# Designing a nanobody against an archaeal DUF192 domain-containing protein

Target sequence: MIQNKTKNKILTDESKLLSNPWEQSKGLMFSKKKGDYGLIFDFGKERQVSLHMFFVFYSIDVLFLDSNKKVVDMKQGFKPFTTYTAKKRVKYVLELPNKVISLTNTSLGDLISIK

Starting nanobody, numbered sequentially along the chain: QVQLAESGGGLVQAGGSLRLSCAASGRTSSLRVMGWFRQAPGKERDFVAGILVSSGSTYYADSVKGRFTITRDNYKNTLYLQMDSLKPEDTAVYYCKGISGGRLFDEKDMVWGQGTLVTVSS

This is the structural model for those sequences.
Amino acid sequence: MIQNKTKNKILTDESKLLSNPWEQSKGLMFSKKKGDYGLIFDFGKERQVSLHMFFVFYSIDVLFLDSNKKVVDMKQGFKPFTTYTAKKRVKYVLELPNKVISLTNTSLGDLISIK
Amino acid sequence: QVQLAESGGGLVQAGGSLRLSCAASGRTSSLRVMGWFRQAPGKERDFVAGILVSSGSTYYADSVKGRFTITRDNYKNTLYLQMDSLKPEDTAVYYCKGISGGRLFDEKDMVWGQGTLVTVSS
């Protein structure tokens, strides 16, 4: 479960922590859209990160979190075959179903809980 | 670490064909995904076709399906776009793009070519 603690909203009920580089390399590539499922990338330390959507065939929302799980950047409606570079160094990336950020009123500075 | 150079653009009549090339140099073994993008005057850069280096899997924008074919020569490290049945709306600067690494990568591991102009006259 991924939750916005600041807004007291559930972002997704189901989630998967991608714990190894192979899983992180593939992510959502060639996957089917899931309505209540989030991917969690944990880098172990804050770093610069960019994402690509090659062979991800649906739009998603993305949250970028610092070491305290505070939202420091967001990408809403991240389209297939595009790229995005996080504006801050981050420890976590959350890939969420499209429109989850707007539906939960998630904002920069919000605290996220991952259970 | 990877450099990309496009060639093969030019002027062609509607219904004609062109073949674009994108030569990759440098640390080409690190490339994981490549693609063609195009930018028409006054518009944003749009996806045309992509290829996964490891499997050779391809995907096409709806507007070019059945007319364009993306291929890659792994020996020459060259990406191709065969463009058939060209239409005036295909007029654009065509760009090659490559990314080293997985879905999450360092920005420096993304590279664009310089672009090659394709003009399709009616």

All structures and binding outcomes here are computational predictions, not measurements.

## CDR2 and the target's aromatic loops

The first variant carries G50Y and L52A in CDR2 and D106I in CDR3. By the score it is far inferior to the starting design, our initial reference. Binder L52 originally lies against target F30 and F55, while G50 and D106 only graze the target. Alanine may cover those rings poorly, or tyrosine may crowd its neighbours, but no reliable complex emerges to distinguish these ideas.

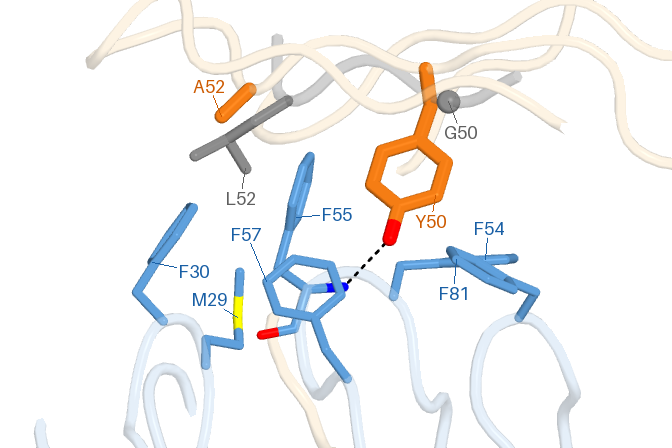
G50Y and L52A near target F30, F55 and F81, with old side chains gray, new ones orange and target residues blue. These views use one predicted model apiece and draw its polar contacts as dashes; only those that persist from model to model count as bonds in the text.

With V33I, S57F and Y59F, the modelled interface deteriorates sharply. Binder I33 and F57 both add contact with target F55, and F59 retains the tyrosine's aromatic partners. Binder E107 loses its packing against target T85, but these modest shifts hardly explain the decline.

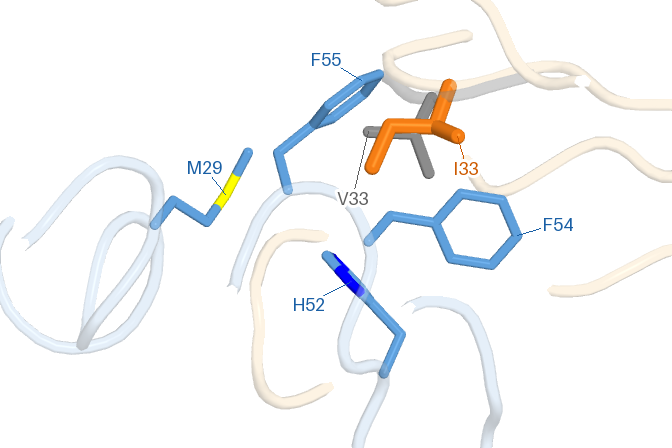
V33I beside target H52, F54 and F55.

Combining I51T, T58S and I99T gives a variant far inferior by the score. In the reference, binder I51 and T58 only brush target F55, whereas I99 rests on target H52 and F54. A smaller, polar threonine may suit those rings less well, although the variant cannot be placed reliably.

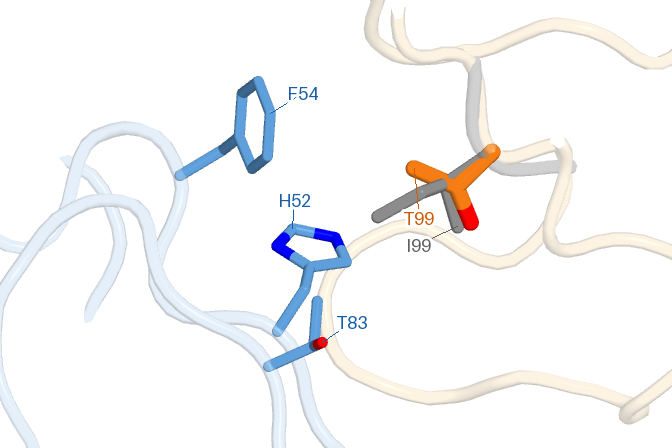
I99T overlaid on the reference pose, with target H52, F54 and T83.

## CDR3 and the strand around target H52

L52N, R103H and F105S together make the modelled interface deteriorate greatly, leaving no dependable pose. In the reference, binder R103 forms a salt bridge with target E95 and backbone hydrogen bonds with target S25 and H52. Binder F105 pairs its backbone with target S50 and lies along that strand. Histidine lacks arginine's reach and steady charge, and serine lacks a ring, so either could contribute.

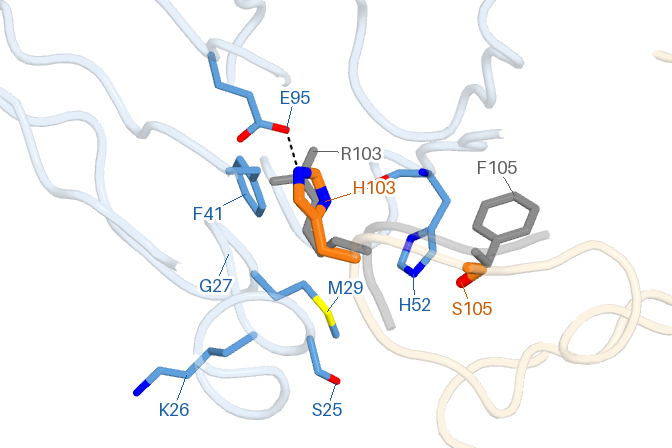
R103H and F105S with target S25, H52 and E95.

The variant with Y59F and G102Y is far inferior by the score, and its placement is uncertain. Binder Y59 normally meets target F55, F57 and F81, while the backbone of G102 hydrogen-bonds to target H52. A bulky replacement for glycine might distort CDR3, but the loss of the Y59 hydroxyl could also matter.

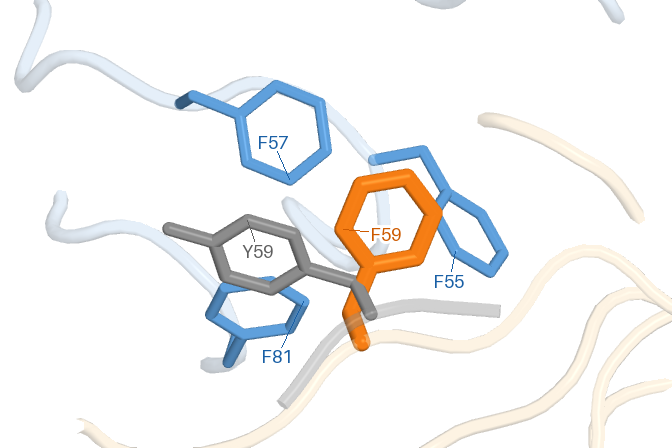
Y59F among target F55, F57 and F81.

On introducing V33S, I51K and L104M, the modelled interface deteriorates markedly. Binder residue 33 trades target H52 and F54 for F55, and K51 finds no lasting partner. Binder M104 keeps target F41 and F43 but exchanges V49 and V93 for L51. Binder R103 also loses packing against target S25 and K26, suggesting a disturbance beyond the mutated sites.

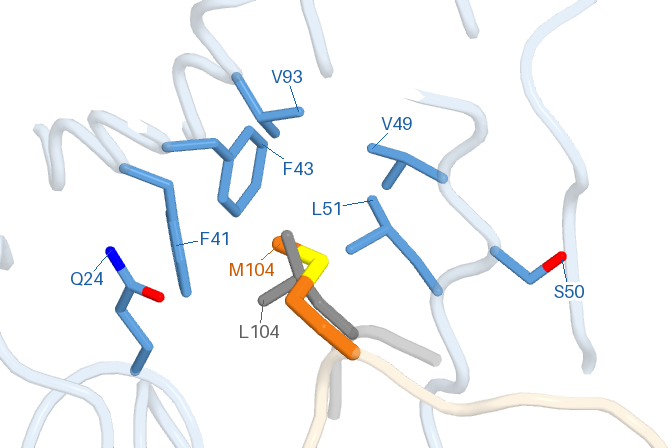
L104M near target F41, F43, V49 and L51.

T58W with R103Y proves far inferior by the score. No trustworthy complex is predicted. Binder T58 is marginal to the interface, so suspicion falls mainly on R103Y, since tyrosine cannot form a salt bridge with target E95.

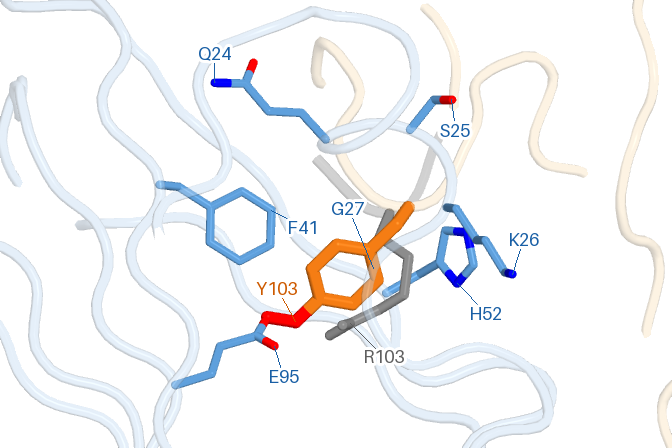
R103Y with target S25, H52 and E95.

## The pocket at target F41 and F43, and the strand at T83

The next variant combines L52E, L104Y and M110Q. It is superior by the score and becomes the reference. Binder Y104 keeps the leucine's hydrophobic partners, adds target L51 and hydrogen-bonds to target E95. Binder Q110 replaces packing with a hydrogen bond to target T83, while E52 still lies against target F30 and F55. Binder E107 also gains hydrogen bonds to target S50 and T85. Better polar pairing may help, though no mutation is isolated.

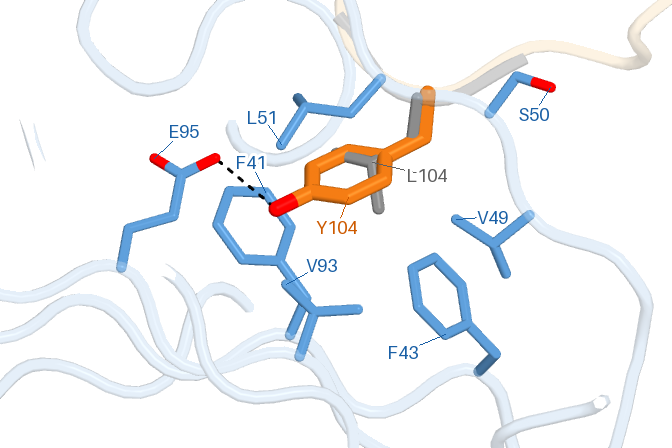
L104Y among target F41, F43, L51 and E95.

With E52L and Y104V, the modelled interface improves, and this variant becomes the reference, retaining Q110. The restored binder leucine meets target F30 and F55, plausibly a better setting for a hydrocarbon than for a charge. Binder V104 holds target F41, F43 and L51 but gives up V49, V93 and the bond to E95. The recently gained bonds of binder E107 disappear too, so a better prediction need not have more contacts.

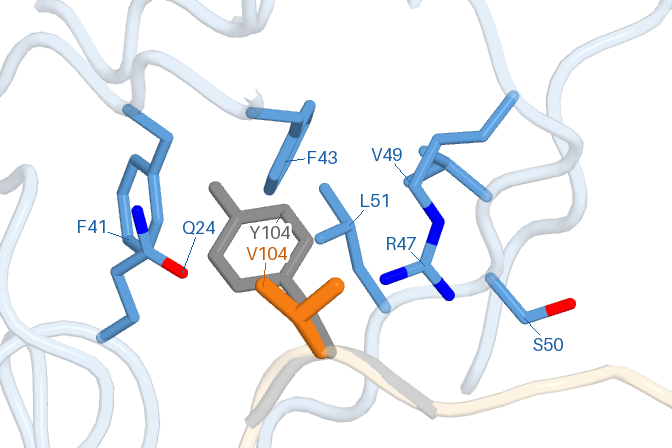
Y104V beside target F41, F43 and L51.

Adding K97R and G101E yields a variant far inferior by the score. Binder R97 keeps the hydrogen bond to target T83 and adds packing there, while E101, like the glycine, scarcely reaches target H52. The contacts do not explain this result.

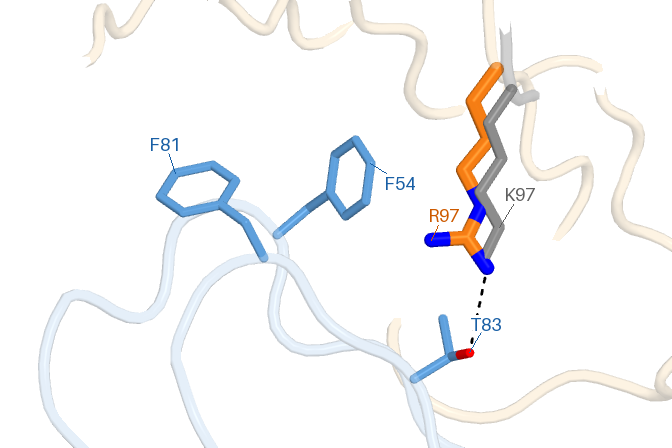
K97R near target F54, F81 and T83.

## The surface around target M29, F30 and F55

I51Y, L52Y and E107H come next. The modelled interface improves, and all three pass into the reference. Binder Y52 retains target F30 and F55 and extends to M29, suggesting that a broad ring suits this hydrophobic surface. Binder H107 hydrogen-bonds to target T85 where glutamate merely packed, and Y51 stays peripheral. The gain comes despite a lost salt bridge between binder D106 and target R47.

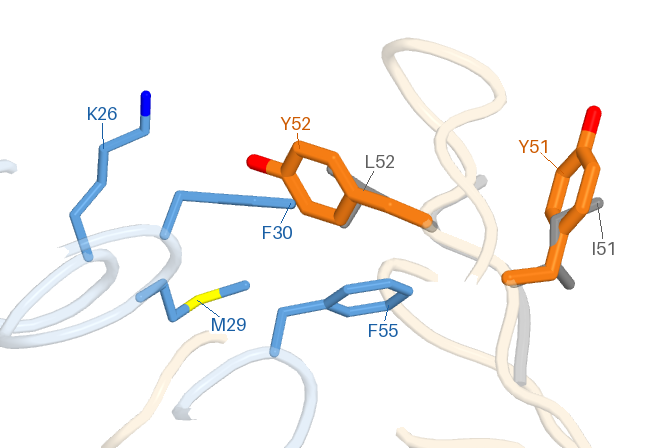
L52Y and I51Y with target M29, F30 and F55.

Pairing the reversion Y51I with R103Y makes the modelled interface deteriorate severely, with no reliable placement. Isoleucine at binder position 51 is compatible with earlier references, so losing the arginine and its pairing with target E95 is the likelier cause.

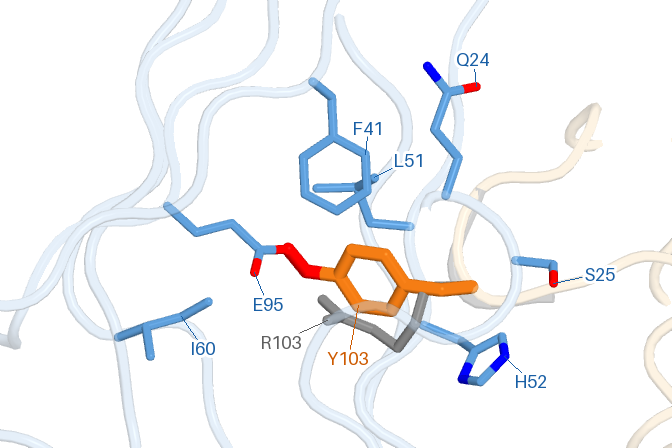
R103Y near target S25, L51, H52 and E95.

A variant bearing R32P, Y52N and T58V is far inferior by the score. Binder N52 still touches target F30 and F55 but no longer M29. Binder P32 loses a faint contact with target S25, and V58 remains marginal. Reduced hydrophobic cover is one possible cause, and a proline constraint on CDR1 is another.

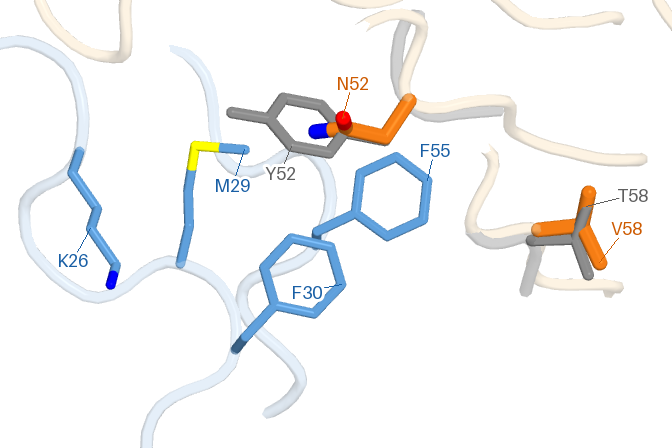
Y52N and T58V beside target M29, F30 and F55.

Under V33I, G50M and Y52I, the modelled interface deteriorates steeply, and the pose is unresolved. In the reference, binder V33 sits against target H52 and F54, with G50 just reaching target F55 and F81. Extra bulk could crowd these rings, while isoleucine at binder position 52 might fall short of target M29.

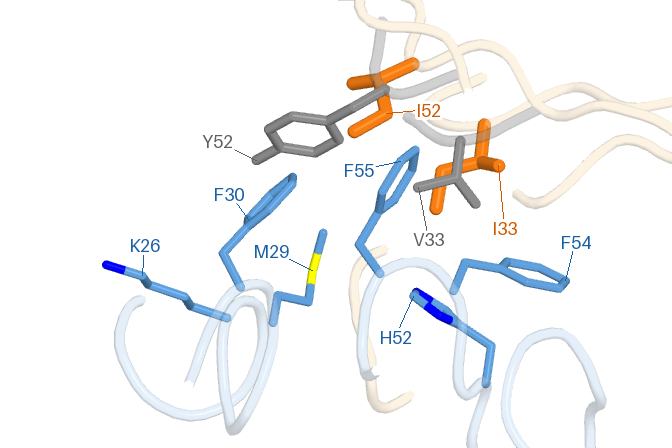
Y52I and V33I with target M29, F30, H52 and F54.

The combination of R32N, G50L and Y51K is inferior by the score, though less drastically. Binder N32 gains a hydrogen bond to target H52, L50 now presses against target F54, F55 and F81, and K51 stays at the margin. These added contacts leave the decline unexplained.

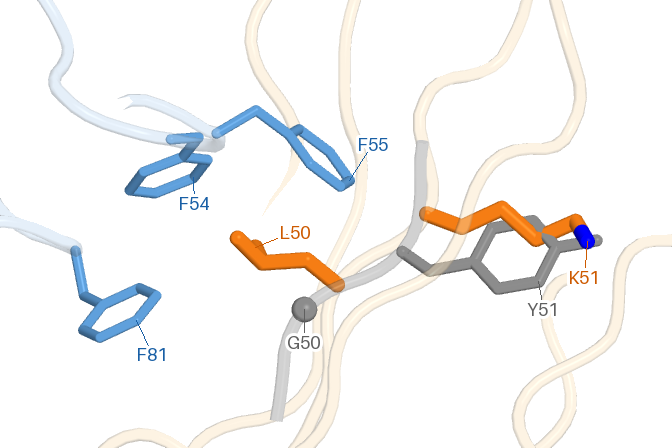
G50L and Y51K near target F54, F55 and F81.

With S57T, R103N and V104Y, the modelled interface deteriorates greatly, and no convincing pose remains. In the reference, binder S57 touches target F30 and V104 occupies the hydrophobic pocket. That pocket accepts tyrosine in an earlier variant, which points toward R103N, as asparagine is short and neutral and cannot reproduce the salt bridge to target E95.

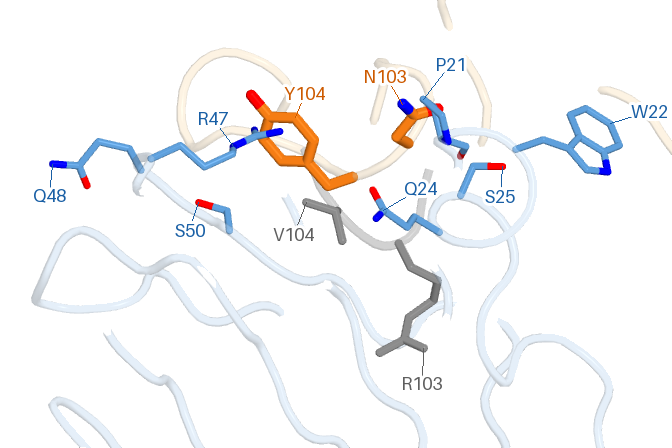
R103N and V104Y overlaid on the reference pose, with target Q24, S25 and S50.

## The interface as a whole

The best design carries I51Y, L52Y, L104V, E107H and M110Q. It is far superior to the start by the score, and its interface is predicted with confidence.

Its sequence: QVQLAESGGGLVQAGGSLRLSCAASGRTSSLRVMGWFRQAPGKERDFVAGYYVSSGSTYYADSVKGRFTITRDNYKNTLYLQMDSLKPEDTAVYYCKGISGGRVFDHKDQVWGQGTLVTVSS

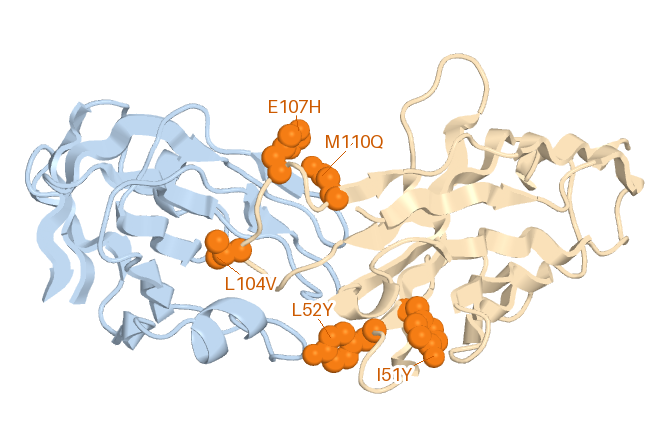
The final complex, with the target pale blue, the binder pale orange and side chains that differ from the start as orange spheres.

The predictions favor a CDR3 whose backbone, through G102, R103 and F105, hydrogen-bonds to target S25, S50 and H52. Arginine at binder position 103 appears central: every variant replacing it loses a reliable pose, though each carries other mutations. Position 104 suits a side chain that packs against target F41 and F43, and valine suffices. Phenylalanine at 105 covers the target strand, and a polar residue at 107 can bond to target T85.

On the target's aromatic loops, the predictions favor hydrophobic cover. Binder Y52 spans target M29, F30 and F55, binder Y59 and F47 meet target F81, and binder V33, F37 and I99 surround target F54.

Besides replacing R103, the binder changes to avoid are alanine or asparagine at 52, substitutions at V33, and side chains in place of G50, G101 or G102. All occur only in inferior variants, although none is tested alone. Extra contacts by themselves do not ensure stronger predicted binding.